The target is a bacterial helix-turn-helix transcriptional regulator.

Target sequence: MTDTVRDIFLAFVRVHILYHAAHERIFGAGMAEELGRHGYTLSPGTLYPLLHRLELEGLLVSESEVVGGKVRKYYVATDRGREVLAEIRPKLSELVGEALPHEPNAAARTKSSRTTRR

Starting binder sequence: DDDEALEEYIAEMERAVDGDLDLELLAAFVEYVAEHPDQKKLMARPKKVLLKALKKLGLDELIELVEQFSDDGDAEAFNEFAARFDEVAAKIQQ

All structures and outcomes here come from computer prediction, and none has been measured.

The first trial makes the replacements E31D and D60E in the starting design, which is the current lead. Binder E31, in helix 2, rests against target Y48, K73 and Y75 and hydrogen bonds to Y75, while binder D60 has no lasting contact. Under these replacements, the interface is predicted to become neither stronger nor weaker, and the lead stands. The shorter D31 gives up the tyrosines but forms a salt bridge with target K73, and E60 stays out of contact. The new charge pair may offset the lost packing.

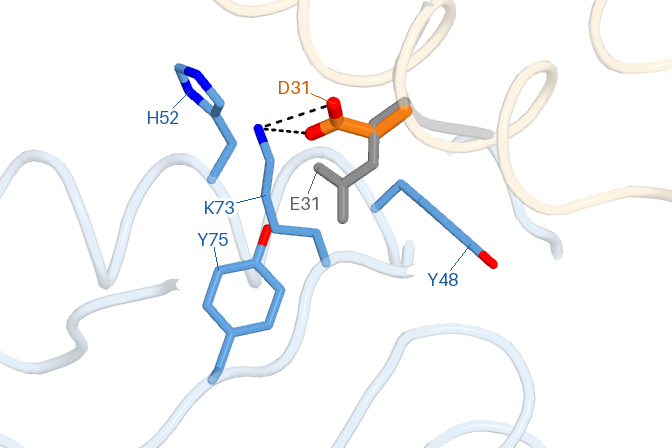
E31D near target Y48, H52, K73 and Y75, with the old side chain gray, the new one orange and target residues blue. These views use one predicted model apiece and draw its polar contacts as dashes; only those that persist from model to model count as bonds in the text.

The second trial makes E12Y in binder helix 1, where the glutamate only grazes target S43 and G45. The model indicates greatly impaired binding, and the replacement is dropped. No reliable arrangement of the complex emerges, so the cause is uncertain. Possibly a bulky ring has no room so close to the target's backbone.

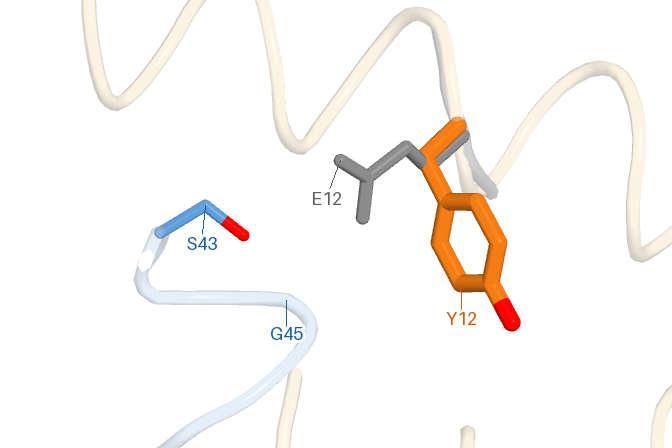
E12Y laid onto the earlier design's pose, beside target S43 and G45.

The third trial combines E31D with A75E. Binder E31 lies against target Y48, K73 and Y75, and binder A75, in helix 5, makes no steady contact. In this variant, predicted recognition of the target is poorer than in the current lead, which is retained. D31 pairs with target K73 and hydrogen bonds to H52, and E75 forms a salt bridge with target K70. However, the backbone hydrogen bond between binder A34 and target V71 disappears. Since E31D was tolerated earlier, suspicion falls on A75E, whose new charge pair may disturb the fit along this target strand.

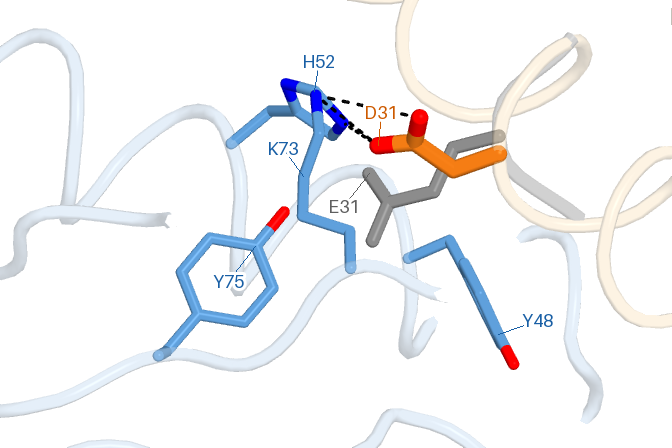
E31D with target Y48, H52, K73 and Y75.

The fourth trial joins A5Q to E31D. Binder A5, in helix 1, sits against target P44, and E31 has its original contacts with target Y48, K73 and Y75. Carrying both, the modelled complex appears about as stable as the current lead, so neither is adopted. Q5 still touches target P44, and D31 engages target H52 and K73, while binder E35 stops packing against target Y48. Position 5 seems to have room for a longer side chain, with no evident benefit.

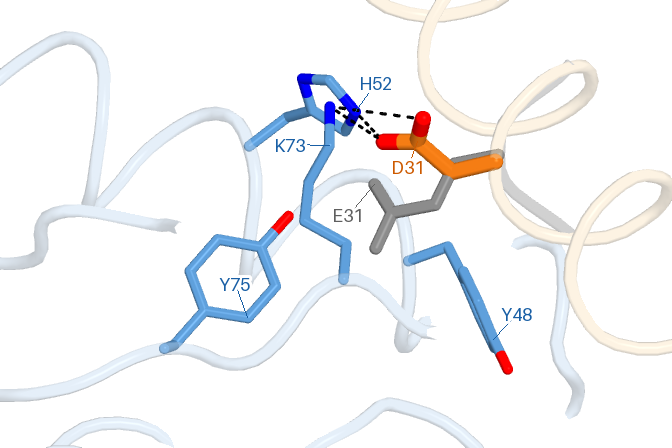
E31D beside target Y48, H52, K73 and Y75.

The fifth trial makes Y9F, removing the hydroxyl from a binder helix 1 tyrosine that covers target P44 and G45. Under Y9F, the interface is expected to become much weaker, and the tyrosine stays. F9 touches the same residues, but the binder shifts: its L25 leaves target P49 and its E35 leaves target F27. The penalty may reflect this shift, although the contacts do not show why losing the hydroxyl would cause it.

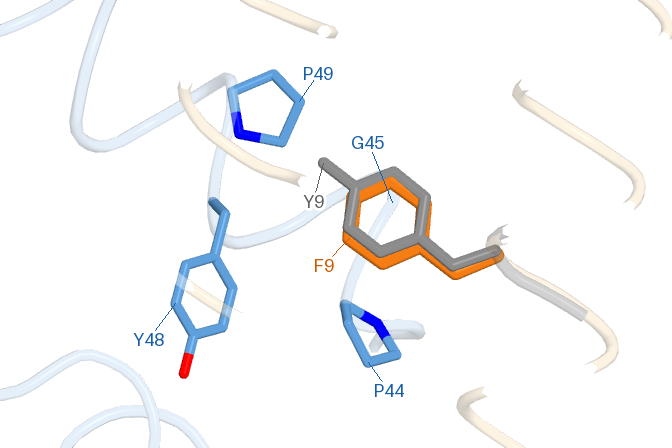
Y9F with target P44, G45, Y48 and P49.

The sixth trial brings together D22T, E31D and P37F. Binder D22 lies in a loop with no steady target contact, E31 meets target Y48, K73 and Y75, and P37, in the loop after helix 2, leans on target K70. The computed result is improved binding, and the variant becomes the current lead with all three replacements. T22 stays out of contact, D31 forms its salt bridge with target K73, and F37 only brushes target K70. Binder E35 loses touch with target F27. These contacts do not explain the gain. The loop replacements might alter the binder's own shape, but no single change can be credited.

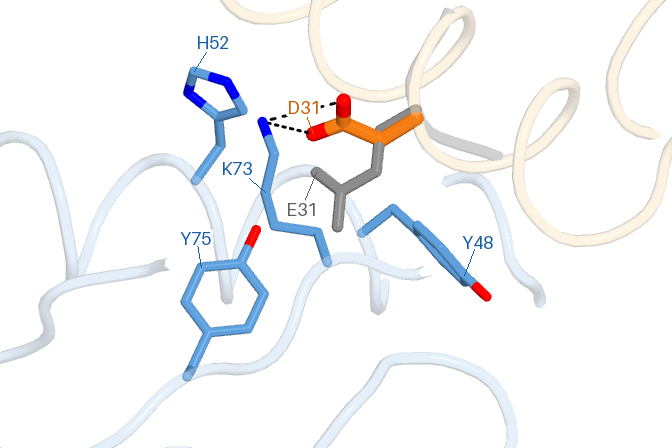
E31D among target Y48, H52, K73 and Y75.

The seventh trial makes E24D and Y32T, both in binder helix 2. E24 lies against target R53 and L56 and forms a salt bridge with R53, while Y32 rests on target P44 and Y48. In this variant, predicted recognition is far poorer than in the current lead, and both replacements are discarded. D24 loses the arginine and barely reaches target L56, and T32 keeps the tyrosine's partners with a much smaller side chain. Binder L25 leaves target P49. New contacts elsewhere, including a salt bridge from binder E35 to target R72, do not compensate. Lost reach at 24, lost bulk at 32 or both could be responsible.

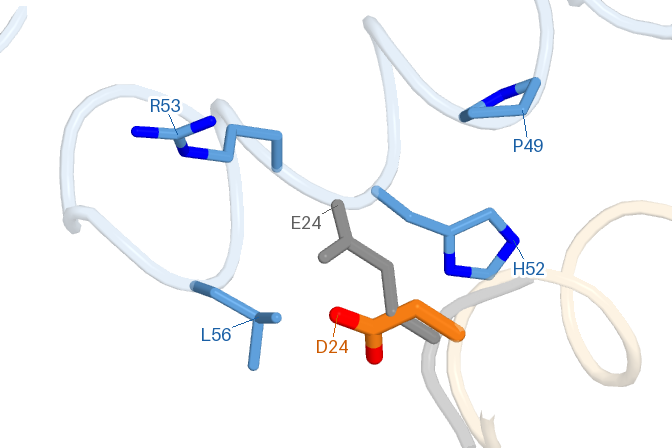
E24D with target P49, H52, R53 and L56.

The eighth trial makes Y32L alone, at the binder tyrosine that spans target P44 and Y48. Carrying Y32L, the complex appears far less stable than the current lead in the prediction, and the leucine is not kept. L32 still touches both target residues. Hydrophobic contact alone therefore seems insufficient: a broad, flat aromatic ring probably fits the proline and tyrosine surfaces better than a branched chain does.

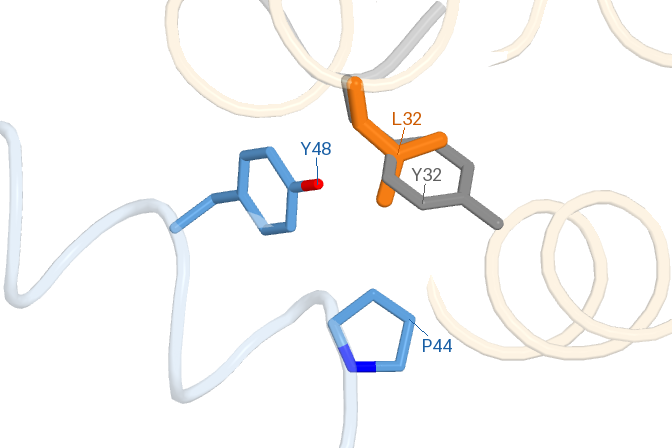
Y32L against target P44 and Y48.

The ninth trial returns to Y9F, now in the lead containing T22, D31 and F37. Binder Y9 still covers target P44 and G45. Under Y9F, the predicted interface becomes neither stronger nor weaker, and the lead is unchanged. F9 keeps both contacts, while binder L25 again parts from target P49. The hydroxyl seems dispensable here, despite the large penalty in the starting design, so the effect of a replacement can depend on the surrounding sequence.

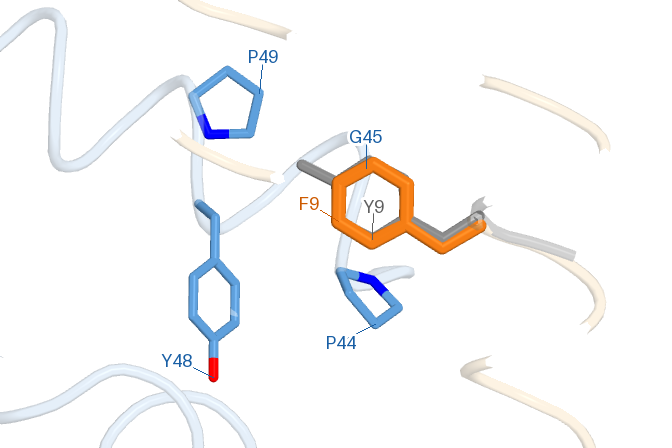
Y9F beside target P44, G45, Y48 and P49.

The tenth trial pairs Y9M with Q93I. Binder Y9 lies over target P44 and G45, and Q93, near the end of helix 5, just reaches target L56. The model points to severely impaired binding, and the pair is set aside. M9 retains the tyrosine's partners and I93 settles against target L56, while binder L25 loses target P49. A flexible methionine may cover the proline and glycine less well than a ring, but its effect cannot be separated from that of Q93I.

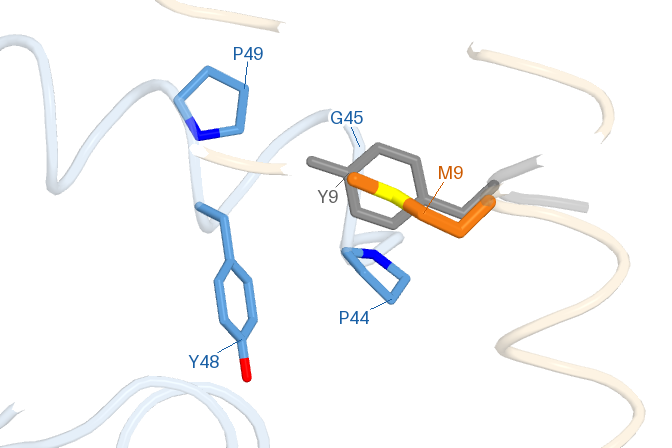
Y9M with target P44, G45, Y48 and P49.

The eleventh trial makes Y32D, at the binder ring that sits on target P44 and Y48. In the Y32D variant, computed recognition is far poorer than in the current lead, so Y32 remains. The binder finds no dependable placement. Aspartate removes the aromatic surface and would put a charge against a largely nonpolar patch, where shedding its water is likely to be costly.

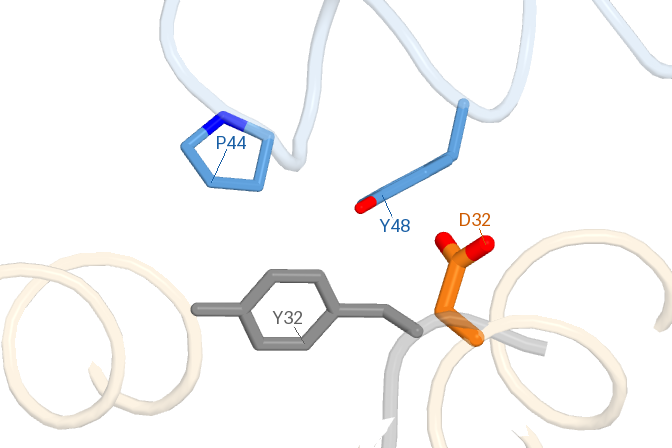
Y32D with target P44 and Y48.

The twelfth trial combines D31S and Y32R. Binder D31 holds the salt bridge to target K73, and Y32 contacts target P44 and Y48. Carrying these replacements, the modelled complex appears much less stable than the current lead, and neither goes forward. Its geometry is too uncertain for contacts to be read. Serine cannot form the salt bridge, and arginine puts a flexible, charged chain in place of the ring. The result fits the other replacements of Y32, although D31S may contribute.

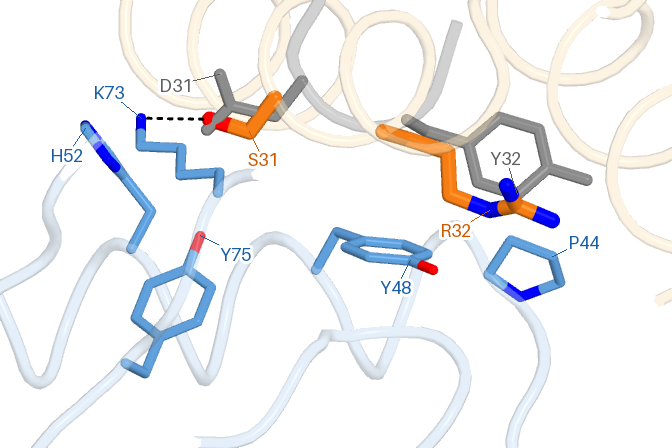
D31S and Y32R with target P44, Y48, H52, K73 and Y75.

The thirteenth trial makes L51K in binder helix 3, where the leucine has no persistent contact with the target. Under L51K, the interface is expected to be about as strong as before, and the lead stands. K51 also makes no steady contact, which probably explains why so large a change in chemistry matters so little.

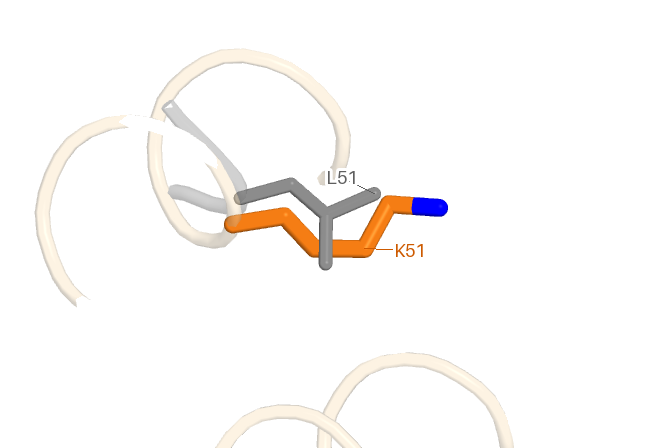
L51K, with no target residue close enough to be drawn.

The fourteenth trial makes L25V, E35D and D86I. In binder helix 2, L25 touches target P49, while E35 packs against target Y48 and hydrogen bonds to it and to the backbone of A29. The backbone of E35 also bonds to that of target V71. Binder D86, in helix 5, grazes target K73. The prediction is sharply impaired binding, and all three are dropped. V25 and I86 make no steady contact. D35 keeps its links to target A29 and Y48 but loses the bond to V71, and binder D31 now touches target Y48. The shorter side chains may loosen the fit, and removing an acid near target K73 may add to the cost, but their shares are unknown.

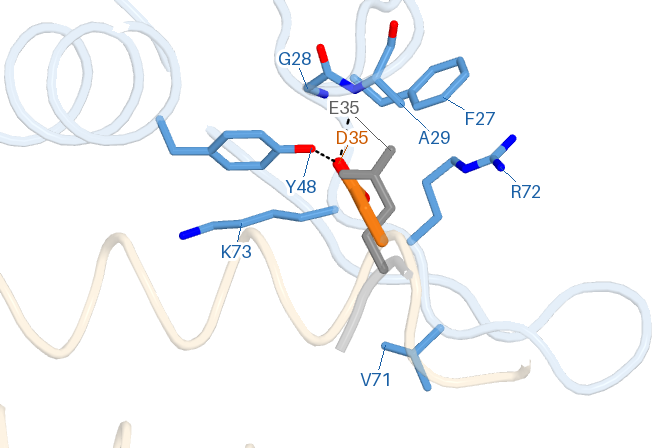
E35D with target F27, G28, A29, Y48, V71, R72 and K73.

The fifteenth trial makes E24T, A28M and Q93V. Binder E24 pairs with target R53 and touches L56, binder A28 nestles against target Y48 and P49, and binder Q93 lightly touches target L56. In this variant, predicted recognition falls far below that of the current lead, which is retained. No trustworthy pose is obtained. Threonine cannot keep the salt bridge, and methionine may crowd the space that alanine occupied, but neither explanation is tested alone.

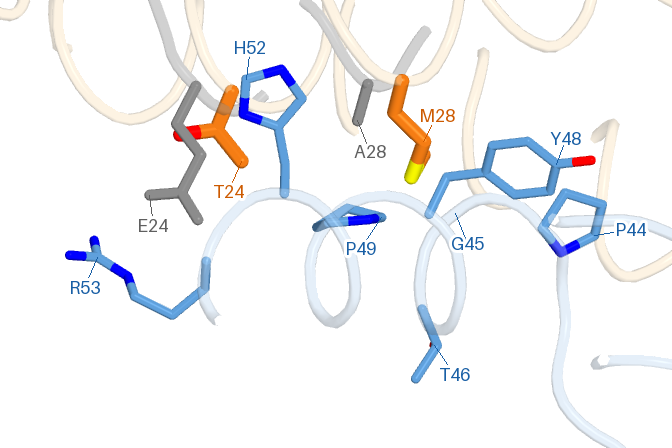
E24T and A28M laid onto the earlier design's pose, with target P44, G45, T46, Y48, P49, H52 and R53.

The sixteenth trial pairs A28P with P46I. Binder A28, in helix 2, contacts target Y48 and P49, whereas P46, in helix 3, has no steady target contact. Carrying both, the complex appears more stable in the model, and this variant becomes the current lead. P28 keeps the alanine's partners and adds target H52, while I46 remains out of contact. Proline often strains a helix, but its compact ring may fill this spot well. Removing the proline from helix 3 could also help the fold, so the credit is unresolved. Binder L25 loses target P49 here too, suggesting that this contact is not essential.

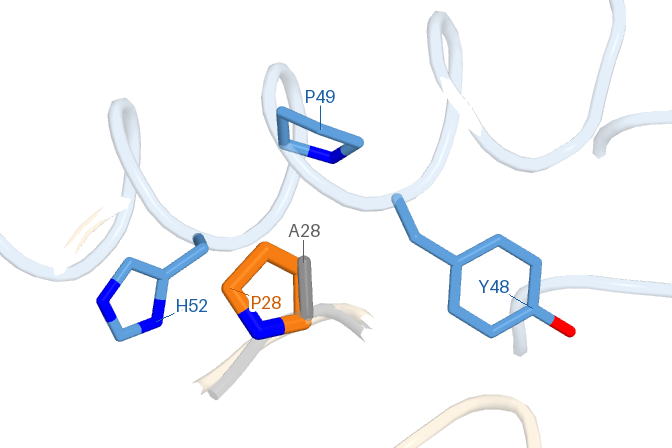
A28P with target Y48, P49 and H52.

The seventeenth trial makes A83L in binder helix 5, where the alanine has no lasting target contact. Under A83L, the interface is predicted to become stronger, and the replacement joins the current lead. L83 reaches V71 on a target strand. Binder N79 also gains contact with target K70, and binder E35 packs against target A29 and Y48. As the only change, A83L earns the credit, probably because leucine covers nonpolar surface that alanine could not reach.

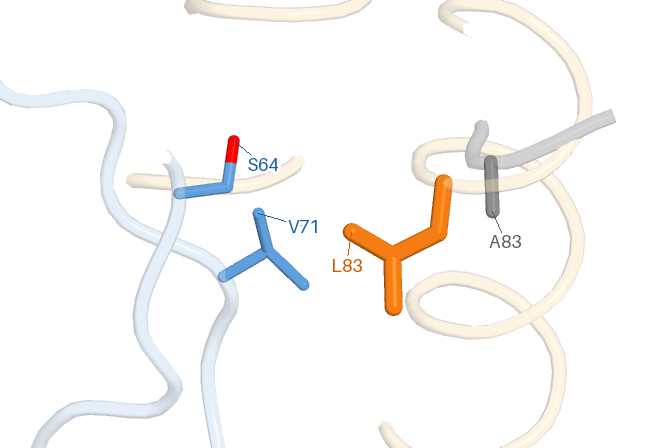
A83L with target S64 and V71.

The best design overall carries D22T, A28P, D31 in place of E31, P37F, P46I and A83L. Its interface is modelled with confidence, and it is predicted to bind far better than the starting design.

Final binder sequence: DDDEALEEYIAEMERAVDGDLTLELLAPFVDYVAEHFDQKKLMARIKKVLLKALKKLGLDELIELVEQFSDDGDAEAFNEFALRFDEVAAKIQQ

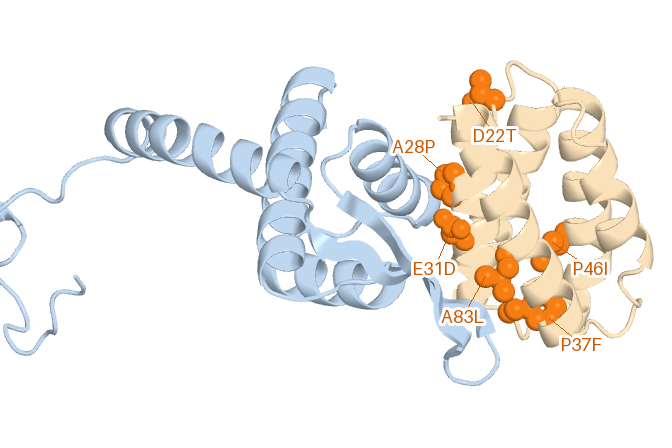
The whole final complex, with the target pale blue, the binder pale orange and the side chains that differ from the start as orange spheres.

The predictions favor a binder that covers the target's P44, G45, Y48 and P49 with closely fitting rings. Tyrosine at binder position 32 is the clearest preference, since every variant lacking it fares far worse. Position 9 seems best left aromatic, with tyrosine safer than phenylalanine. A compact residue suits position 28, where proline reaches target H52 as well. On the target's strand, V71 rewards a larger hydrophobic side chain at binder position 83, beside the contacts made by binder N79.

Around these nonpolar contacts, the favored designs place acids: glutamate at binder position 24 for target R53, aspartate at 31 and 86 for target K73, and glutamate at 35 for hydrogen bonds to target Y48 and the A29 backbone. Position 31 accepts either acid, while the case for the other three rests on variants with several replacements. The predictions argue against losing the ring at 32 or putting tyrosine at 12 and, less firmly, against shortening 24 or 35, placing a long side chain at 28, or adding an acid at 75. An extra salt bridge is no assurance of better predicted binding if the surrounding fit suffers.